# Designing a binder for a DUF1876 domain-containing protein: what each substitution does

The target is a DUF1876 domain-containing protein from Actinomycetes.

Target sequence: MKQEVMTAMETIVGCDIEMEFRELGPLTEAVVRLRMHDGTEILAQGRANRNPDDPAQPRVGEEIAAARALNNLAHRLISKAGGDIEEVTHAKAHLVM

Starting binder: DKKKASSTFSLSLEGNKKEVISLLRTNIKALQKALDDDDVFSSGDKNVRIFVYAIIEVLKALISLLEKSDDDDDDKRWSLKIKIRRS

Nothing here was tested at the bench: the structures and the effects on binding all come from a model's predictions.

## Step 1: K81R + I82Y

The way I see it, K81R + I82Y is a large predicted loss for binding, so the starting design stays as the baseline. Both residues sit on the binder's second strand, which pairs with a strand of the target. In the baseline, K81 makes backbone hydrogen bonds with the target's C15 and I17, while the side chain of I82 rests against I17. With both substitutions in place, the model no longer settles on a binding arrangement, so there are no new contacts to compare. My guess is that Y82, bulkier and more polar than isoleucine, suits the greasy spot by I17 poorly, but this pair can't separate the two changes.

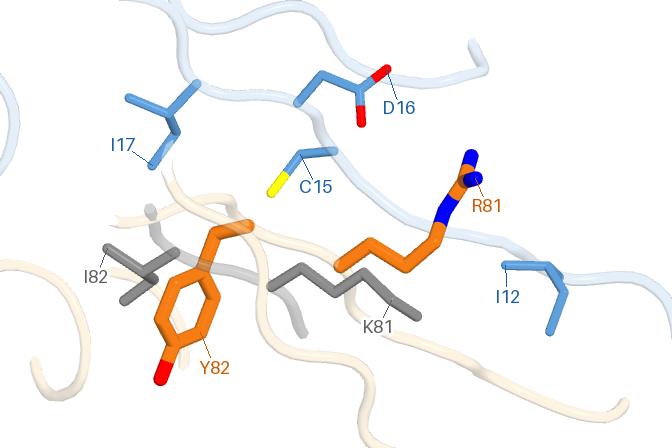
Close-up of K81R and I82Y on the binder, with the old side chains in gray, the new ones in orange and the target's I12, C15, D16 and I17 in blue. The close-ups each come from a single predicted structure, whose polar contacts are dashed; some don't hold up in repeat predictions, and the text doesn't count them.

## Step 2: Y53R + L80V

What is modeled in this case is Y53R + L80V, and it appears to enhance binding to the target, by a clear margin. Both substitutions enter the baseline. Residue 53 is on the binder's second helix and has no lasting contact with the target, either as tyrosine or as arginine. On the strand, V80 still touches the target's C15, just as L80 did. The listed contacts don't explain the gain, and neither substitution can claim it alone.

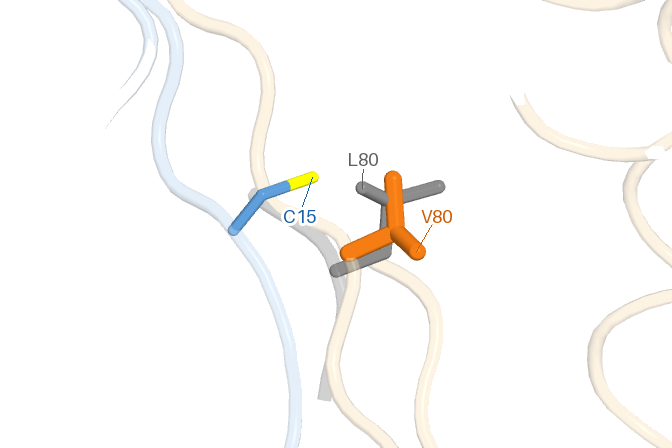
Close-up of L80V on the binder, with the target's C15.

## Step 3: A54I + K76R

The verdict on A54I + K76R is strongly reduced binding, as predicted, and the baseline is unchanged. A54 is a small residue on the helix, lying against the target's A67 and L70. K76, at the start of the strand, leans on V13. The model finds no dependable placement for the double variant, so its contacts can't be read. One plausible reason is size: isoleucine needs more room than alanine where the helix already lies close to the target.

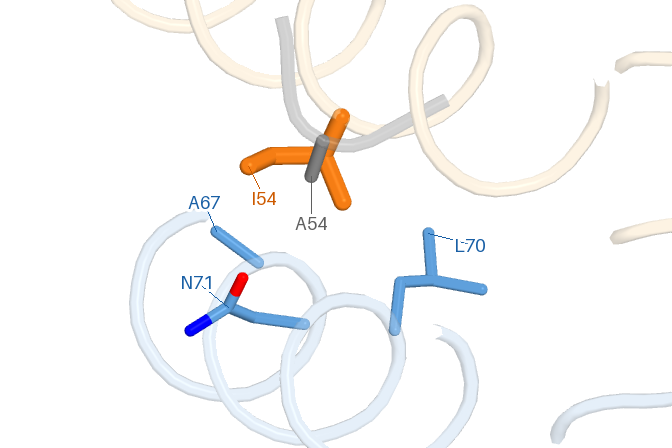
Close-up of A54I on the binder, with the target's A67, L70 and N71.

## Step 4: N47D + R77Q

The way I see it, N47D + R77Q is a predicted loss for binding, and the baseline holds. N47, near the start of the helix, sits against the target's E63 and I64. D47 keeps both neighbors but puts a negative charge near the negative E63, which probably hurts. On the strand, Q77 keeps its backbone pairing with V13, loses the pairing with T11 and newly touches M6. The two effects come bundled, so the blame can't be divided.

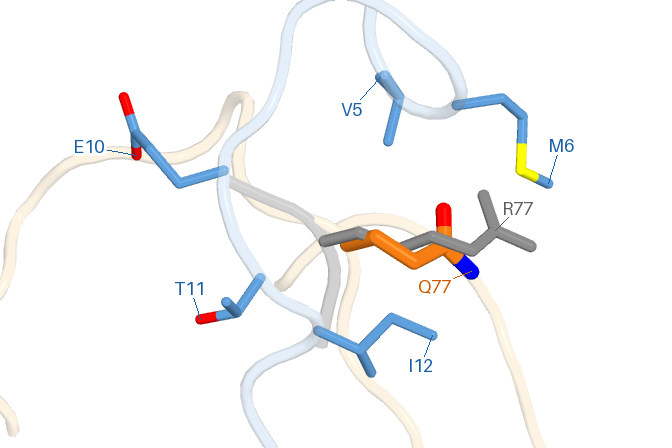
Close-up of R77Q on the binder, with the target's V5, M6, E10, T11 and I12.

## Step 5: V48T + A61Y + R86M

What is modeled in this case is V48T + A61Y + R86M, and it appears to impair binding to the target, so none of the three is kept. R86, near the end of the strand, forms a salt bridge with the target's E62. M86 can't, although it touches F21, R59, E62 and E63. On the helix, T48 gains hydrogen bonds to E63, while Y61 keeps A74 and I78 but loses L77. The lost charge pairing at 86 is a reasonable suspect, but with three changes at once it stays a suspect.

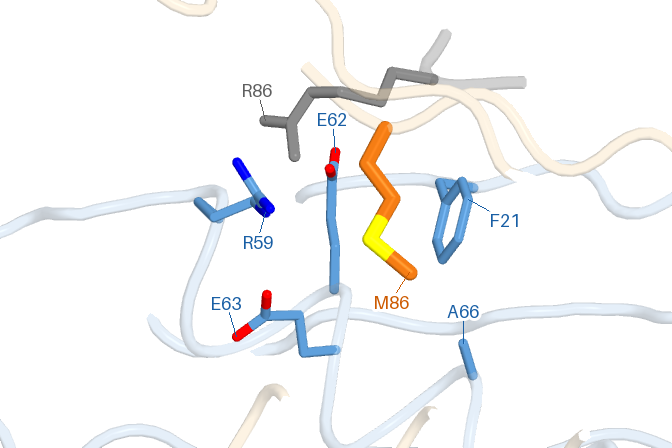
Close-up of R86M on the binder, with the target's F21, R59, E62, E63 and A66.

## Step 6: S64E + R77L

The verdict on S64E + R77L is essentially unchanged binding, as predicted, and the baseline stays. S64 is on the helix and only grazes the target's A81; E64 does little more, brushing I78 and A81. L77 keeps the backbone pairing with V13 but not the one with T11. Since that pairing runs through the backbone, swapping the side chain probably matters less here than it would in a packed spot.

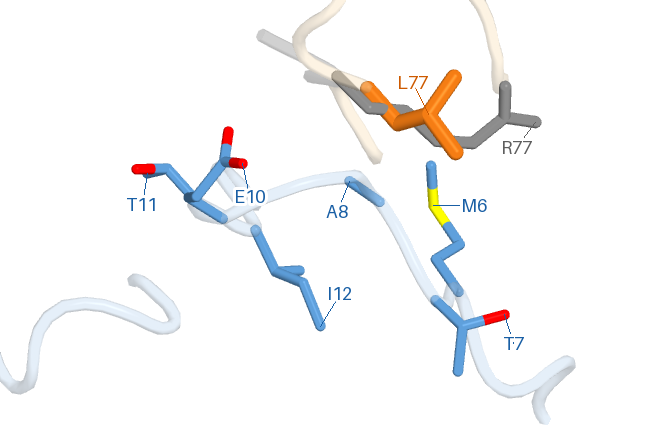
Close-up of R77L on the binder, with the target's M6, T7, A8, E10, T11 and I12.

## Step 7: A54I + A61F + K81R

The way I see it, A54I + A61F + K81R is a large predicted gain for binding, and all three join the baseline. The binder also shifts on the target. In the new placement, I54 reaches F21, E62, E63 and A66, while F61 fills a greasy area formed by I17, L70, L73 and A74. R81 keeps the backbone pairing with C15 and I17 and adds a salt bridge with D16. Nearby, N47 trades E63 and I64 for R59, and R53 now meets E63. More buried hydrophobic surface plus a matched charge would fit the result, though the credit belongs to the trio. A54I also appeared in step 3, with a different partner and a very different outcome, so its value seems to depend on the placement around it.

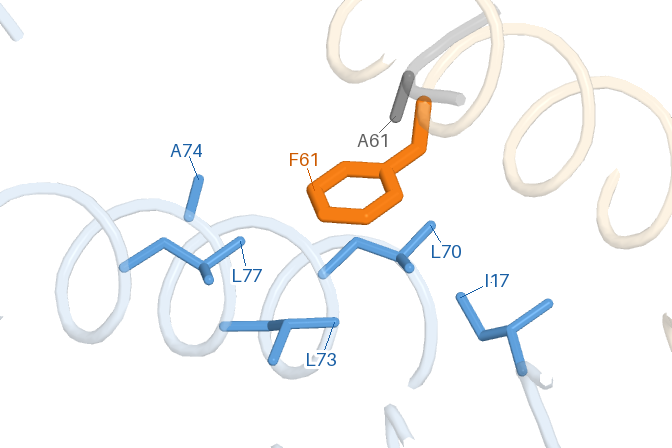
Close-up of A61F, with the old binder laid onto the new pose and the target's I17, L70, L73, A74 and L77.

## Step 8: K46E + S87Q

What is modeled in this case is K46E + S87Q, and it appears to leave binding to the target about where it was; the baseline stands. K46, at the start of the helix, touches the target's Q57, and E46 loses that contact. At the binder's last residue, Q87 keeps the hydrogen bond that the backbone of S87 makes to R59. A bond made by the backbone can survive a side-chain change, which fits the flat result.

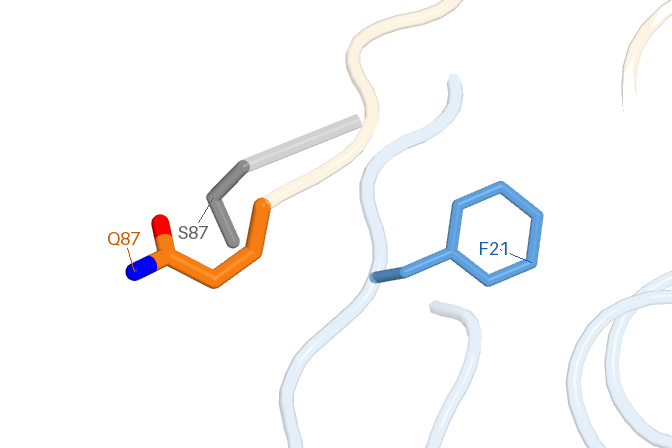
Close-up of S87Q on the binder, with the target's F21.

## Step 9: E14Q + I54T + R85N

The verdict on E14Q + I54T + R85N is reduced binding, as predicted, and the baseline is kept. I54 packs against the target's F21, E62, E63 and A66; the smaller, more polar T54 keeps only F21. Residue 14, on the first strand, has no lasting contact before or after, and N85 retains the backbone pairing with M19. The lost packing at 54 is the likeliest cause, though the other two changes aren't ruled out.

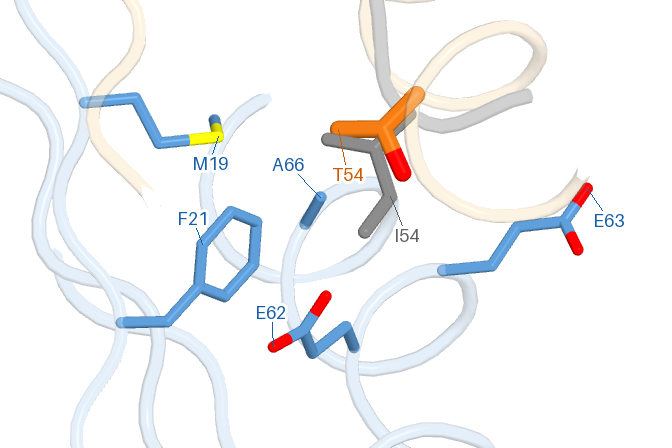
Close-up of I54T on the binder, with the target's M19, F21, E62, E63 and A66.

## Step 10: I50M + I54V

The way I see it, I50M + I54V is a predicted loss for binding, so both isoleucines remain in the baseline. These helix residues face the target together. V54 holds on to F21 and A66 but drops E62 and E63, and M50 keeps V60 while losing R59. The salt bridge between the binder's R53 and the target's E63 also disappears. Valine is still greasy, so the shortfall at 54 may be one of size, but I50M is tangled up in the result.

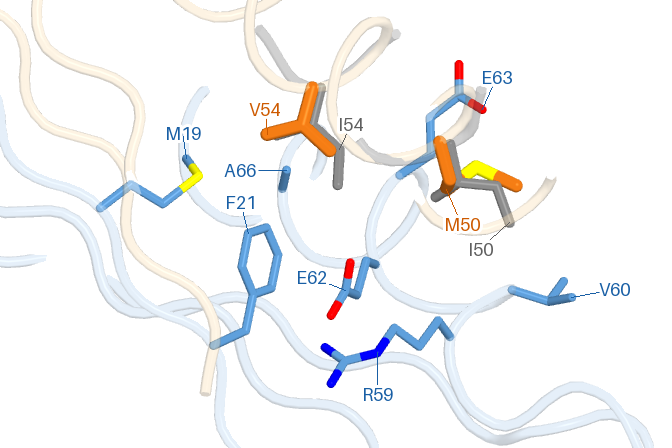
Close-up of I54V and I50M on the binder, with the target's M19, F21, R59, V60, E62, E63 and A66.

## Step 11: E57M + S79K

What is modeled in this case is E57M + S79K, and it appears to enhance binding to the target, clearly enough to make this the new baseline. E57, on the helix, hardly meets L70, whereas M57 packs against A66, A67 and L70. On the strand, K79 keeps the backbone pairing with V13 and C15, and its side chain now rests on I12. Replacing a charged residue with a greasy one beside two alanines and a leucine makes chemical sense, but S79K may contribute too.

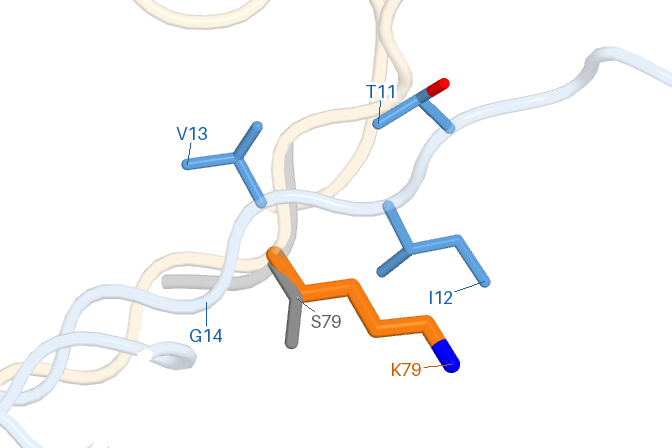
Close-up of S79K on the binder, with the target's T11, I12, V13 and G14.

## Step 12: K76R + R77L

The verdict on K76R + R77L is unchanged binding, as predicted, and the baseline stays put. R76 touches the target's T11 and V13 just as K76 did, and L77 keeps its backbone pairing with the same two residues. With the contacts preserved, a flat outcome is easy to accept.

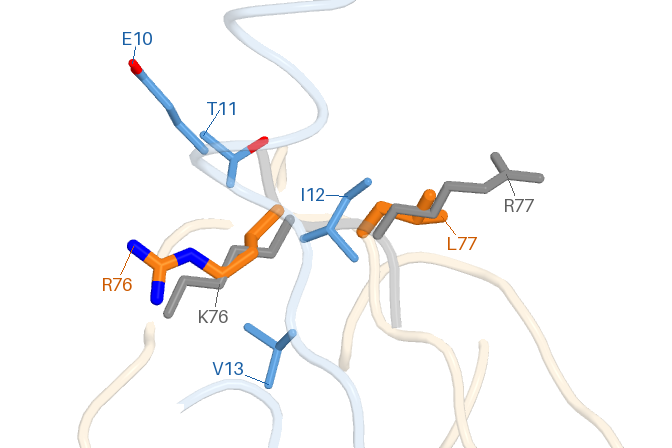
Close-up of R77L and K76R on the binder, with the target's E10, T11, I12 and V13.

## Step 13: N47S + K76R

The way I see it, N47S + K76R is a predicted non-event for binding, and the baseline is unchanged. S47 only grazes the target's R59, where N47 rests against it. R76 keeps V13 but gives up T11. These small losses seem to cost little, perhaps because serine stays polar and arginine keeps lysine's positive charge.

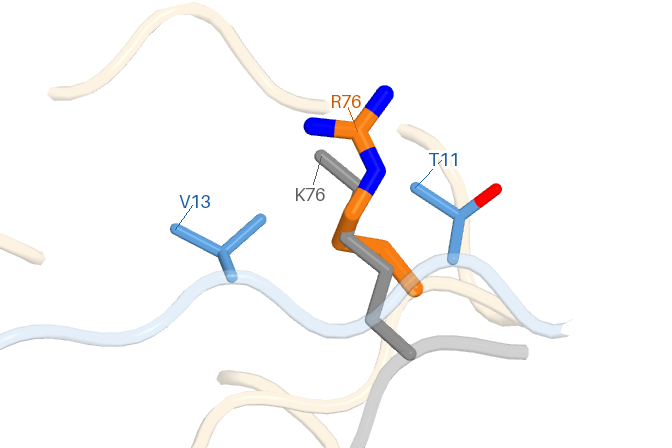
Close-up of K76R on the binder, with the target's T11 and V13.

## Step 14: K76R + S87N

What is modeled in this case is K76R + S87N, and it appears to leave binding to the target unaffected, so the baseline remains. R76 again keeps V13 without T11. N87 still makes its backbone hydrogen bond to the target's R59, so the change of side chain leaves that link intact.

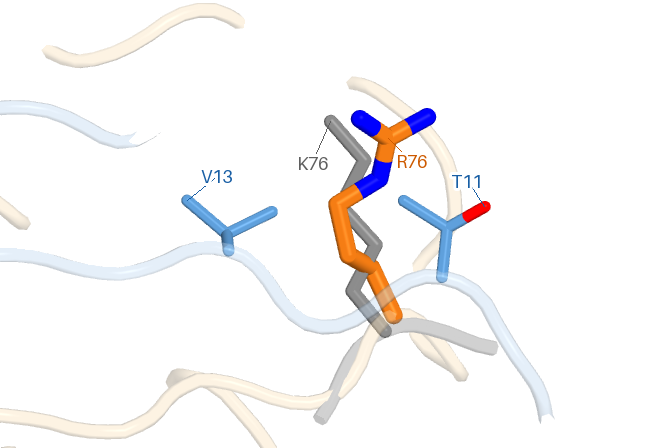
Close-up of K76R on the binder, with the target's T11 and V13 drawn alongside.

## Step 15: D74P + K76R

The verdict on D74P + K76R is unchanged binding, as predicted, and neither substitution is adopted. Residue 74 lies in the loop before the strand and has no lasting contact with the target as either aspartate or proline. R76 once more keeps V13 and loses T11. A position that doesn't touch the target has little direct leverage on binding.

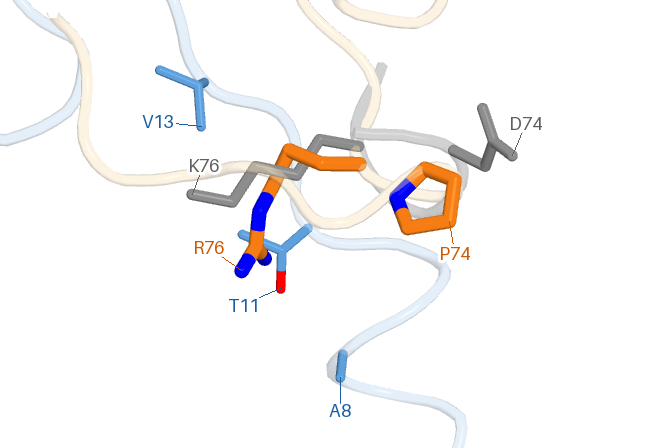
Close-up of K76R and D74P on the binder, with the target's A8, T11 and V13.

## Step 16: I82S + S87I

The way I see it, I82S + S87I is a large predicted loss for binding, and the baseline is retained. I82 packs on the target's I17, and S87 makes its backbone hydrogen bond to R59. The variant has no trustworthy placement, so the fate of both contacts is unknown. Serine is small and polar, a poor replacement for isoleucine against a greasy neighbor, and that is my leading suspicion.

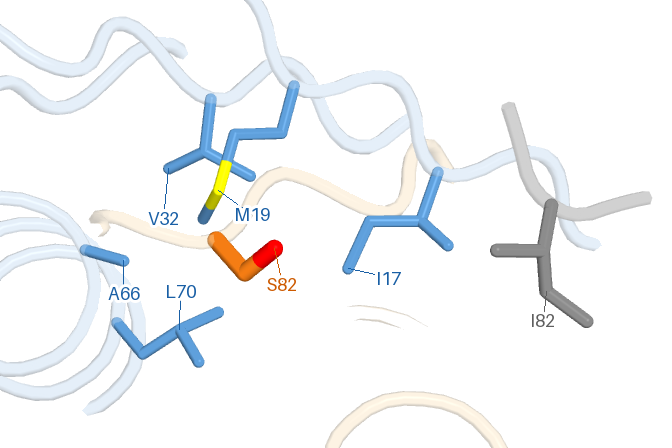
Close-up of I82S, with the variant laid onto the earlier design's pose and the target's I17, M19, V32, A66 and L70.

## Step 17: M57E + V80I + R81K

What is modeled in this case is M57E + V80I + R81K, and it appears to impair binding to the target, so the baseline survives. E57 falls back to grazing L70 and loses A66 and A67. I80 brushes C15 much as V80 does, and K81 keeps both its backbone pairing with C15 and I17 and its contact with D16. The contacts therefore point to the charged residue at 57, without proving it.

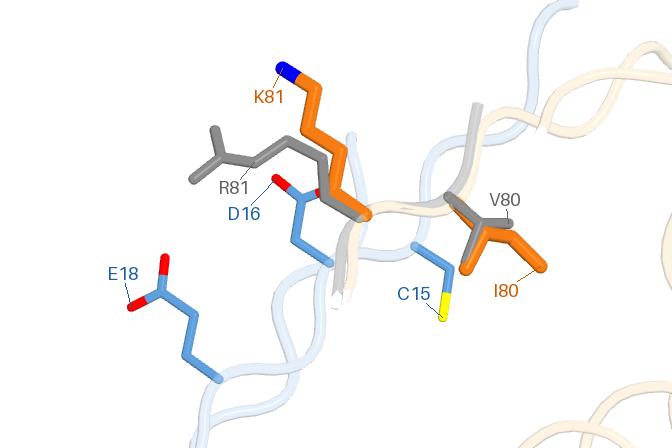
Close-up of R81K and V80I on the binder, with the target's C15, D16 and E18.

## The best design overall

The best prediction is the design from step 11, which carries Y53R, L80V, A54I, A61F, K81R, E57M and S79K. It is predicted to bind far better than the starting design.

Final binder: DKKKASSTFSLSLEGNKKEVISLLRTNIKALQKALDDDDVFSSGDKNVRIFVRIIIMVLKFLISLLEKSDDDDDDKRWKVRIKIRRS

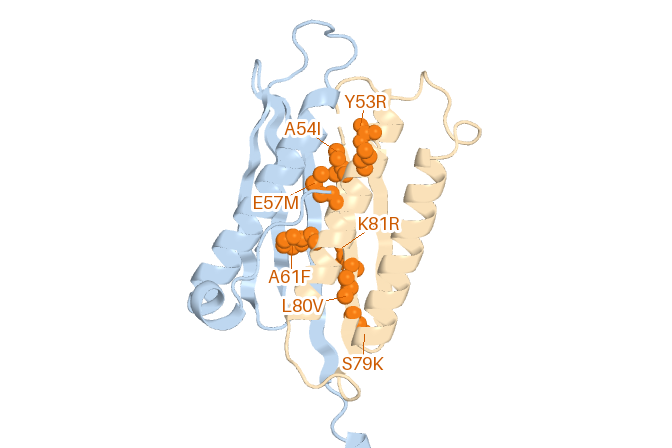
The whole final complex, with the target in pale blue, the binder in pale orange and the side chains that differ from the start as orange spheres.

## What this target wants from a binder

The predictions favor a binder that does two jobs: a strand that pairs with the target's T11–F21 stretch, and a helix that lays greasy side chains over F21, A66, A67, L70, L73 and A74.

On the helix, keep position 54 greasy and large enough. Isoleucine does well in the shifted placement, while threonine and valine each appear in weaker variants. Phenylalanine at 61 belongs to the largest gain. Methionine at 57 arrives with a gain, and glutamate there goes with a loss. All of these came with partners, so read them as strong hints.

On the strand, keep isoleucine at 82: tyrosine and serine both appear in large predicted losses. Positions 76 and 77 are more forgiving. Lysine and arginine look interchangeable at 76 in the later placement, and leucine at 77 is neutral twice. At 87, glutamine and asparagine both preserve the backbone link to R59.

Match charges, too. Positive residues suit 53, near E63; 81, near D16; and 86, near E62. Avoid adding negative charge at 47 when it faces E63, and be wary of giving up the salt bridge at 86, though neither loss was isolated.